The target is the TIR domain of the Arabidopsis thaliana disease resistance protein CHL1: REVDVFLSFCCQTSHGYFQNILIRNGIRTFLSYRCLEKRFGPIGQRTLKALEESRVAVVMTSTTKPCSVGFLEELLVILEFQEKGSLMVIPIFLTDLSFNVEEICRQHPEKAPSWRTALTKLTNLAAEYPLSQNLAGMDQSDLLNQIARDISLVV

The starting design is a 93-residue minibinder: YAEELREFADDYREENGVDADEVFEALFSKVYDELKDKMSEDQQDELYDIMVDIMNEFNQKYALSDPDADEEIYQEYLDKFADAYSDFYDRVN

Modelled complex:
């Protein structure tokens, strides 16, 4: 079955709020839960299949928790699909346009350049969609509902 | 093992006052921590896939249900997680 939206969280899995909004709007949604992955390694086949089926990937970040290896490795794959033109990527920065990655990058110096490049690409994508950073200062609920409506128009 | 997992989840939920999704995340962490030194990489992939599949099924049903059904859905999916993890645990051990 096709997935409309692939949802990648670094820090919001306990709330599931945006996922509920998407589902209630009839959008077929897959949440990877990659932040729970403890191993360093490639993304799994179930997650890769969901990403291949998706038309939109939403990448949600917040500064309140460190980015995990699982999230960062998943982001690399998401951006590969975006560069090939098969996937639209919508970043959502819940707090501000920054990332809590210093410790994890120190632990993995071979991967740090790739992760930092990917995070810069994500920031650049946010510049193209005003709701990504909530520049208008909308209430978070209103912001997320508007993003879901925008997604409904393209899936 | 299924019974131990159900007791863990219920205790965790009561002690922490959290929603079902956080309980199920804690349940995954418990199973992972108990088995991490015993699992091959393929088995760790399998455990992760079990969690992701059931969690997405839960989220779909929970999002579309009335709040009156929340407890019934929690118990239904706690049973699904506990049974799946118990079967997996038996295969690893």
């Amino acid at each position: 079955r096709e997935v409309d939206v692939f949802l990648s969280f670094c820090c919001q899995t306990s709330h599931g709020y945006f996922q509920n909004i998407l589902i209630r709007n009839g959008i077929r949604t897959f949440l990877s839960y990659r932040c729970l992955e403890k191993r360093f390694g490639p993304i799994g086949q179930r997650t890769l299949k969901a990403l291949e089926e998706s038309r939109v990937a939403v990448v949600m970040t917040s500064t309140t928790k460190p980015c995990s290896v699982g999230f960062l490795e998943e982001l690399l794959v998401i951006l590969e699909f975006q560069e090939k033109g098969s996937l639209m990527v919508i970043p959502i920065f819940l707090t501000d346009l920054s990332f809590n990655v210093e410790e994890i990058c120190r632990q993995h110096p071979e991967k740090a350049p790739s992760w930092r490049t990917a995070l810069t690409k994500l920031t650049n994508l946010a510049a193209e969609y005003p709701l990504s950073q909530n520049l208008a200062g909308m209430d978070q609920s209103d912001l997320l509902n508007q993003i879901a409506r925008d997604i409904s128009l393209v899936v | 093992y299924a019974e131990e997992l159900r007791e863990f989840a219920d205790d965790y939920r009561e002690e922490n006052g959290v929603d079902a999704d956080e309980v199920f995340e804690a349940l995954f962490s418990k199973v992972y921590d108990e088995l991490k030194d015993k699992m091959s990489e393929d088995q760790q992939d399998e455990l992760y896939d079990i969690m992701v599949d059931i969690m997405n099924e839960f989220n779909q049903k929970y999002a579309l249900s009335d709040p009156d059904a929340d407890e019934e859905i929690y118990q239904e999916y706690l049973d699904k997680f506990a049974d799946a993890y118990s079967d997996f645990y038996d295969r690893v051990n």

The binder's second and third helices lie against a mixed surface. Target Ile23, Phe30, Tyr33 and Leu36 offer hydrophobic packing, while target Arg24, Arg34, Lys38, Arg39 and Arg46 supply positive charge. All structures and outcomes here come from prediction, and real binding may differ. Each mutant is compared with the baseline, the best design so far, and residues are the binder's unless assigned to the target.

## Mutant 1

The substitutions are Phe28Met, Tyr48Arg and Asn59Ser. Phe28 packs against target Leu36, Tyr48 against target Tyr33 and Glu37, and Asn59 hydrogen-bonds to target Gln19 and Tyr33. Their predicted effect on binding is essentially nil. Met28 keeps the leucine contact, but Ser59 loses the hydrogen bonds. Arg48 pairs with target Glu37, a gain perhaps cancelled by repulsion from target Arg34 and Arg39.

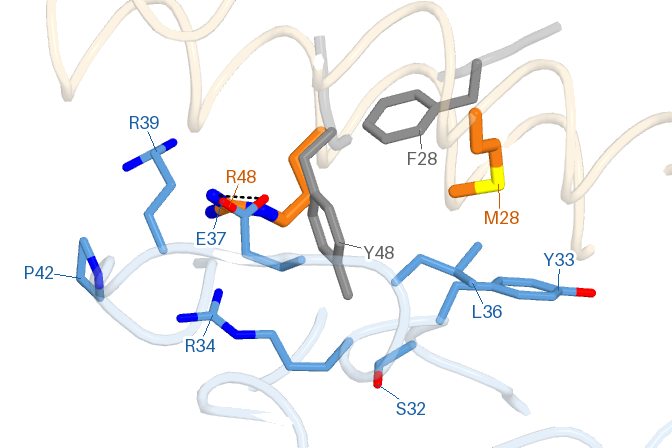
Tyr48Arg and Phe28Met near target Tyr33, Arg34, Leu36, Glu37 and Arg39, with old side chains gray, new ones orange and target residues blue. Here and below, any dashes link polar atoms that lie close in one sampled model; the text goes by what most predictions agree on, which may be fewer bonds.

## Mutant 2

Next come Gln44Lys, Gln60Tyr and Asp68Ser. Gln44 hydrogen-bonds to target Arg39, Gln60 grazes target Ile23, and Asp68 has no stable contact. In the modelled complex, the change is affinity-neutral. Tyr60 packs against the isoleucine while Lys44 gives up the hydrogen bond, possibly an even trade.

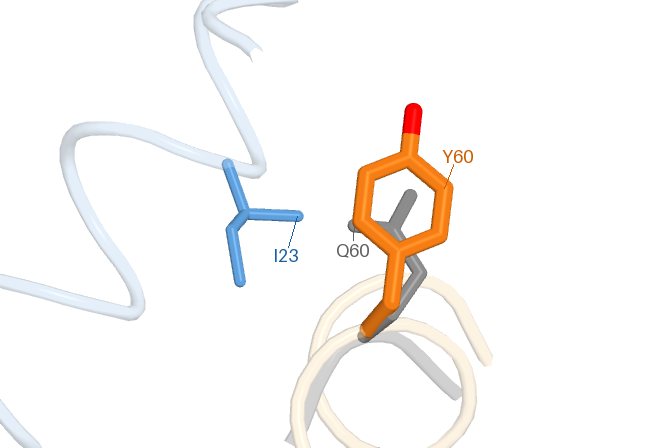
Gln60Tyr beside target Ile23.

## Mutant 3

Met51Gln, Val52Ala and Leu64Ile alter residues of helix 3 that rest on target Tyr33 and Leu36, Phe30, and Ile23, respectively. The prediction is a large impairment. Ile64 hardly reaches its partner, and target Leu36 loses contact with positions 25, 28 and 51. Thinner hydrophobic packing is the likely cause.

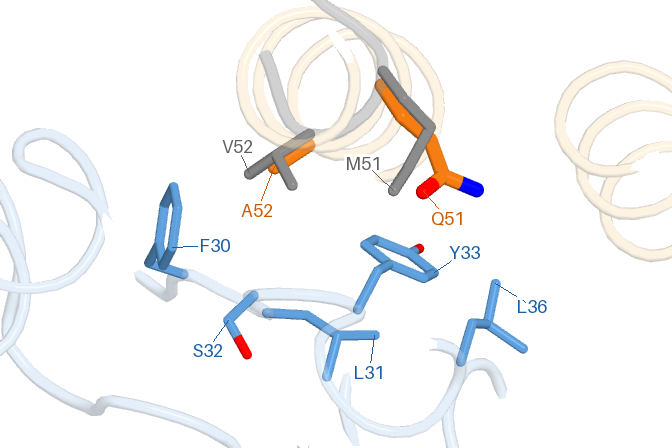
Val52Ala and Met51Gln near target Phe30, Tyr33 and Leu36.

## Mutant 4

This mutant combines Ser29Leu, Asp45Glu and Tyr48Gln. Ser29 makes no lasting contact, Asp45 forms a salt bridge with target Arg39, and Tyr48 lies against target Tyr33 and Glu37. With these substitutions, we expect tighter binding, and the mutant becomes the baseline. Leu29 packs against target Leu36, while Glu45 and Gln48 hydrogen-bond to the backbone of target Gln45 and Gly44, respectively. Both added hydrophobic contact and a polar grip on exposed backbone may contribute.

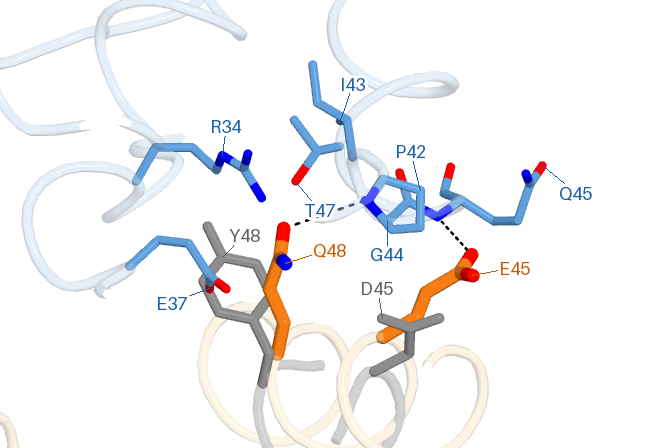
Tyr48Gln and Asp45Glu near target Glu37, Gly44 and Gln45.

## Mutant 5

The substitutions are Glu25Met, Glu45Asp and Asp49Trp. Glu25 packs against target Tyr33 and Leu36, Glu45 against target Gly44, and Asp49 against target Arg46. Relative to the baseline, they do almost nothing to predicted binding. Met25 preserves the packing. The shorter Asp45 loses its hold, which Trp49 may offset by covering target Phe30 as well as Arg46.

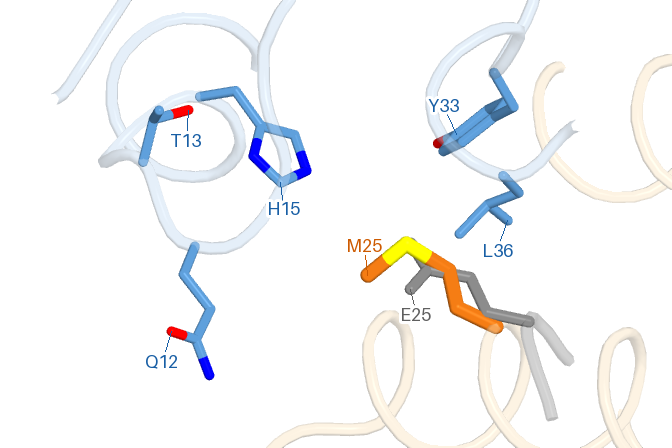
Glu25Met among target Thr13, His15, Tyr33 and Leu36.

## Mutant 6

Here Glu25Gln accompanies Lys36Glu and Glu41Asp. Glu25 touches target Tyr33 and Leu36, the backbone of Lys36 hydrogen-bonds to target Arg39, and Glu41 rests on target Pro42. The change is computed to enhance affinity, and all three substitutions enter the baseline. Gln25 and Asp41 retain their partners, while Glu36 adds a salt bridge to target Arg39. Reversing a positive charge beside an arginine is a plausible explanation, though it is not tested alone.

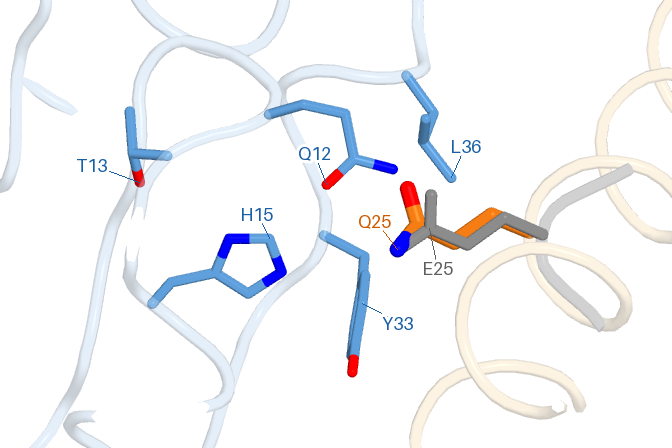
Glu25Gln among target Thr13, His15, Tyr33 and Leu36.

## Mutant 7

Asp21Glu, Asp49Asn and Gln60Arg follow. Asp21 has no stable partner, Asp49 hydrogen-bonds to the backbone of target Gln45 and Arg46, and Gln60 brushes target Ile23. The predicted result is a wash. Glu21 reaches target His15 and Tyr33, Asn49 keeps only the arginine backbone bond, and Arg60 stays peripheral. Gains and losses appear to balance.

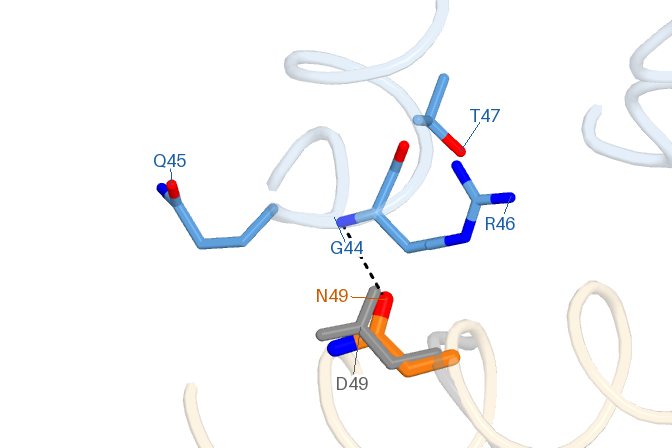
Asp49Asn beside target Gly44, Gln45 and Arg46.

## Mutant 8

This mutant carries Gln25Gly, Gln48Leu and Met51Gln. Gln25 and Met51 both pack against target Tyr33, and Gln48 hydrogen-bonds to target Glu37, Thr47 and the Gly44 backbone. On introducing them, we expect much looser binding. Gly25 has no side chain to pack, and Leu48 fits against target Tyr33, Arg34 and Glu37 but cannot replace the hydrogen bonds. Gln51 still touches the tyrosine, although its polar amide may suit the ring less well than methionine does.

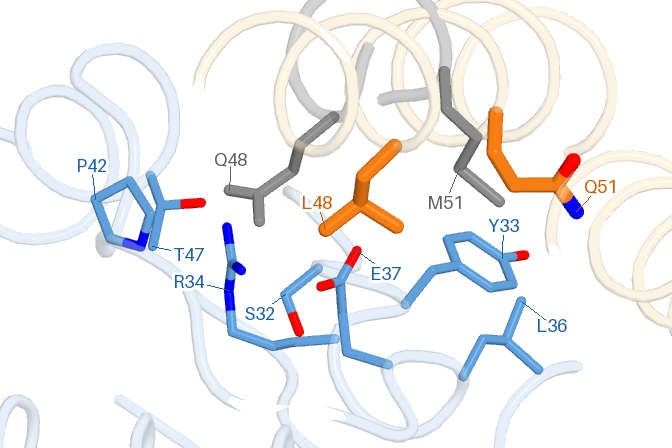
Gln48Leu and Met51Gln near target Tyr33, Arg34, Glu37 and Thr47.

## Mutant 9

The substitutions are Glu45Arg, Met51Glu and Ala63Pro. Glu45 lies on target Pro42 and Gly44, and Met51 on target Tyr33. Ala63 touches target Asn20 and Ile23, and its backbone hydrogen-bonds to target Arg24. Together they sharply reduce predicted binding. The binder cannot be placed reliably, so its new contacts are unknown. A charge at a hydrophobic contact, an arginine near a basic surface and a helix-disrupting proline could each contribute.

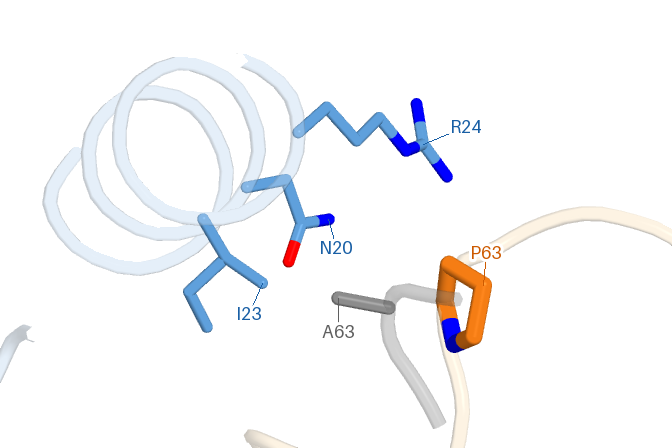
Ala63Pro near target Asn20, Ile23 and Arg24, with the mutant laid onto the baseline's pose.

## Mutant 10

Gln44Arg, Glu45Arg and Gln48Val all face the target loop around Pro42. Gln44 skims it, Glu45 packs against it, and Gln48 hydrogen-bonds to it and to target Glu37 and Thr47. In the model, this is an affinity-reducing change. Arg45 preserves the packing, but Arg44 approaches the like charge of target Arg39, and Val48 merely touches target Glu37. Repulsion and lost hydrogen bonds probably both matter.

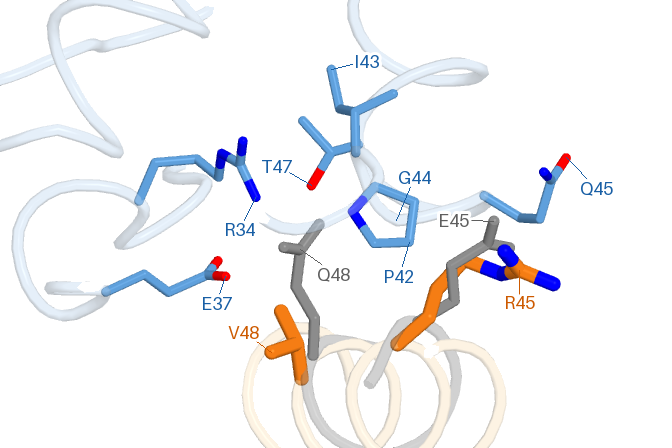
Glu45Arg and Gln48Val near target Glu37, Pro42, Gly44 and Thr47.

## Mutant 11

Next are Asp37Glu, Glu45Phe and Met55Lys. Asp37 pairs with target Arg39, Glu45 contacts target Pro42 and Gly44, and Met55 packs against target Tyr33. The forecast for binding is severe impairment. Position 37 loses its salt bridge, though Asp41 forms one instead, and Phe45 keeps only the proline contact. Lys55 hydrogen-bonds to the tyrosine, but placing a charge at this packing site may be costly.

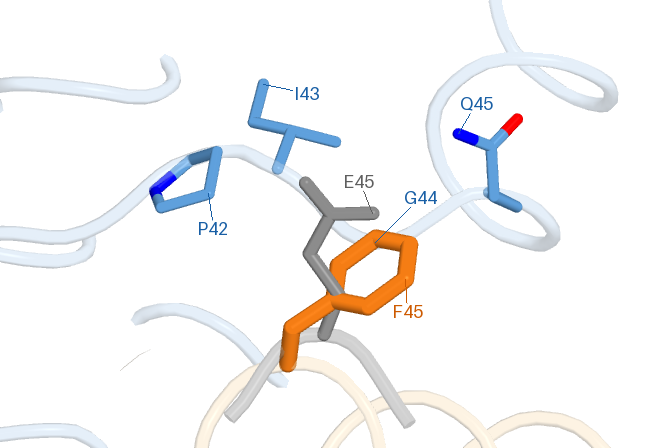
Glu45Phe beside target Pro42 and Gly44.

## Mutant 12

This mutant combines Val52Ile, Asn59Gln and Ala63Asp. Val52 touches target Phe30 and Ser32, Asn59 hydrogen-bonds to target Gln19 and Tyr33, and Ala63 nestles against target Asn20 and Ile23. We expect looser binding to follow. Gln59 switches its hydrogen bonding to target Asn20, and Asp63 trades its packing for a salt bridge with target Arg24. All three side chains are larger and may disturb the fit, since Gln48 also loses its bond to the target backbone.

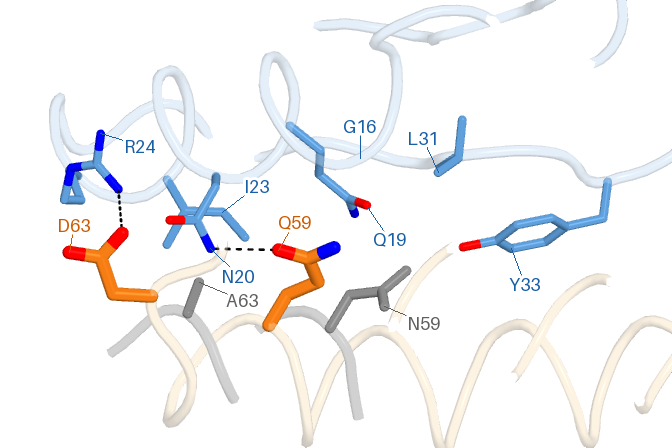
Asn59Gln and Ala63Asp near target Gln19, Asn20, Ile23 and Arg24.

## Mutant 13

The substitutions are Asp41Arg, Asp49Ser and Asn59Thr. Asp41 rests on target Pro42, Asp49 bonds to the backbone of target Gln45 and Arg46, and Asn59 bridges target Gln19 and Tyr33. Predicted binding falls far below the baseline. Arg41 turns to target Glu37, which loses its packing with Phe28 and Tyr32. Ser49 scarcely reaches the target, and Thr59 keeps only the glutamine contact. Because serine is tolerated at 59 in mutant 1, the other two substitutions may matter more.

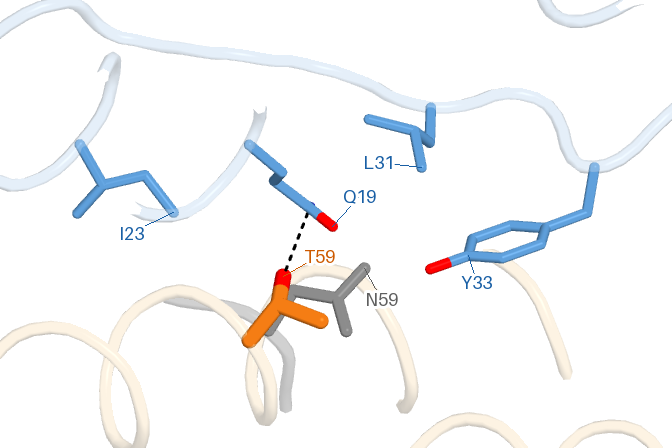
Asn59Thr near target Gln19 and Tyr33.

## Mutant 14

Glu22Lys, Glu36Arg and Ala63Pro come next. Glu22 grazes target Gln12, Glu36 pairs with target Arg39, and Ala63 contacts target Asn20, Ile23 and Arg24. The computed effect is a reduction in affinity. Lys22 remains marginal, Arg36 loses the salt bridge, and Pro63 keeps only the asparagine contact. Both losses are plausible causes. Since this complex retains a pose, the proline alone probably does not explain mutant 9.

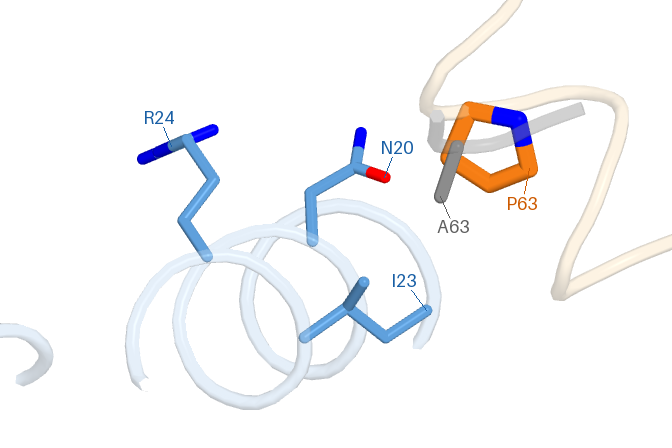
Ala63Pro beside target Asn20, Ile23 and Arg24.

## Mutant 15

This mutant carries Gln48Glu, Asp49His and Gln60Tyr. Gln48 hydrogen-bonds to target Glu37, Gly44 and Thr47, Asp49 contacts target Gly44 through Arg46, and Gln60 brushes target Ile23. The prediction is an improvement, making this the new baseline. Glu48 keeps the glycine and threonine bonds and gains a salt bridge to target Arg34, despite the nearby charge of target Glu37. His49 packs against target Arg46. Tyr60 covers target Ile23 and bonds to the backbone of target Thr29. It brings no net gain in mutant 2, so any benefit may depend on context.

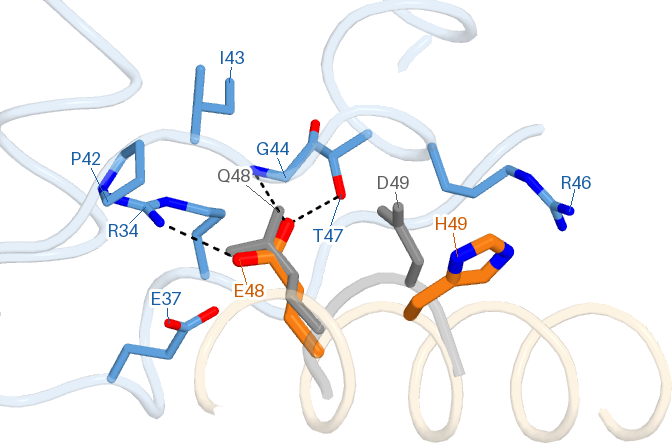
Gln48Glu and Asp49His near target Arg34, Glu37, Gly44, Arg46 and Thr47.

## Mutant 16

The substitutions are Glu22Asp, Glu36Arg and Leu64Val. Glu22 packs against target Thr13, the Glu36 backbone bonds to target Arg39, and Leu64 rests on target Ile23. With them, we expect weaker binding. Asp22 adds a hydrogen bond to target Tyr17, but Arg36 sits near the like charge of target Lys38, and Val64 falls short of the isoleucine. Repulsion and reduced packing seem to outweigh the new bond.

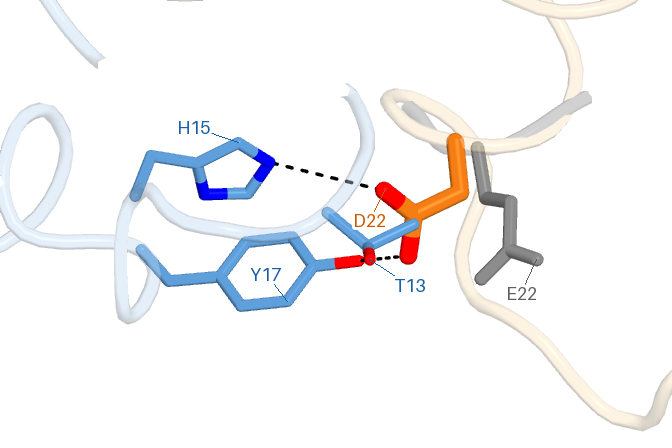
Glu22Asp near target Thr13, His15 and Tyr17.

## Mutant 17

Here Glu22Leu joins Ala26Ile and Tyr60Asp. Glu22 touches target Thr13, Ala26 skims target Gln12, and Tyr60 engages target Ile23 and Thr29. They greatly reduce predicted binding. The binder adopts a different pose, with Leu22 against target Gln19 and Leu31, Ile26 just reaching target Gln19, and Asp60 without a partner. New hydrophobic surface and the missing ring may both encourage the shift.

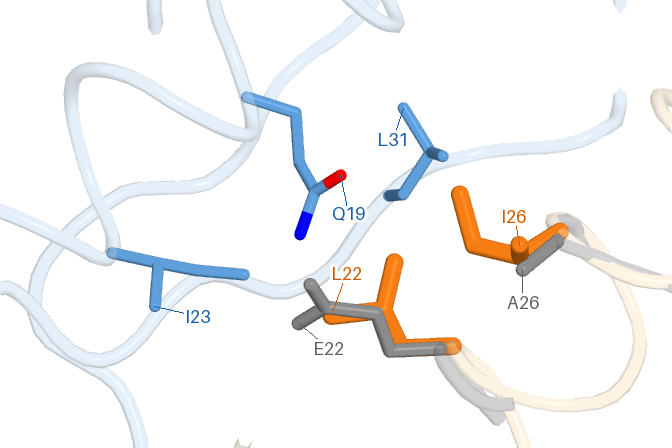
Glu22Leu and Ala26Ile near target Gln19, Ile23 and Leu31, with the baseline binder laid onto the new pose.

## What the predictions favor

The best design is mutant 15, which has a confidently modelled interface and is predicted to bind far better than the starting design. It carries Glu25Gln, Ser29Leu, Lys36Glu, Glu41Asp, Asp45Glu, Tyr48Glu, Asp49His and Gln60Tyr.

Its sequence is: YAEELREFADDYREENGVDADEVFQALFLKVYDELEDKMSDDQQEELEHIMVDIMNEFNYKYALSDPDADEEIYQEYLDKFADAYSDFYDRVN

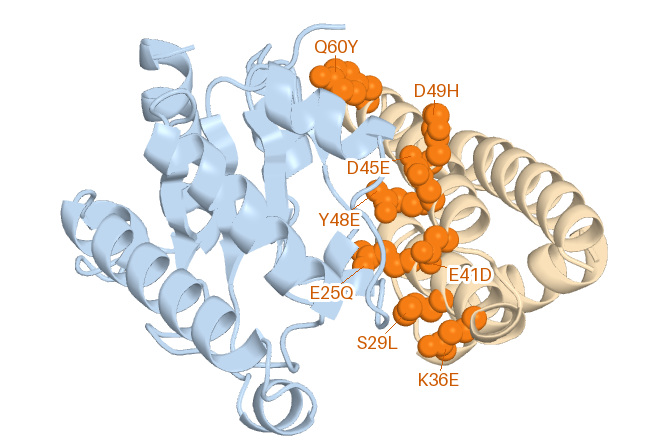
The final complex, with the target pale blue, the binder pale orange and side chains that differ from the start as orange spheres.

Because substitutions come in groups, preferences at single positions are inferences. The predictions favor a hydrophobic center, with Phe28 and Leu29 on target Leu36, Met51 and Met55 on target Tyr33, and Val52 on target Phe30. Position 25 adds to this packing and accepts glutamine, glutamate or methionine. Around target Ile23, the preferred set is an aromatic Tyr60, a small Ala63 and a long Leu64.

Along the basic rim, the predictions favor acids: Glu36 near target Lys38 and Arg39, Glu48 at target Arg34, and Asp53 at target Arg46. Glu45 and a glutamate or glutamine at 48 can also hydrogen-bond to the target backbone around Gly44. Position 49 is more permissive, accepting histidine, aspartate, asparagine or tryptophan against target Arg46.

The features to avoid are those seen in mutants with weaker predicted binding: polar or charged replacements for the two methionines, arginine at 36, 41 or 45, leucine or valine at 48, proline or aspartate at 63, and beta-branched residues at 64.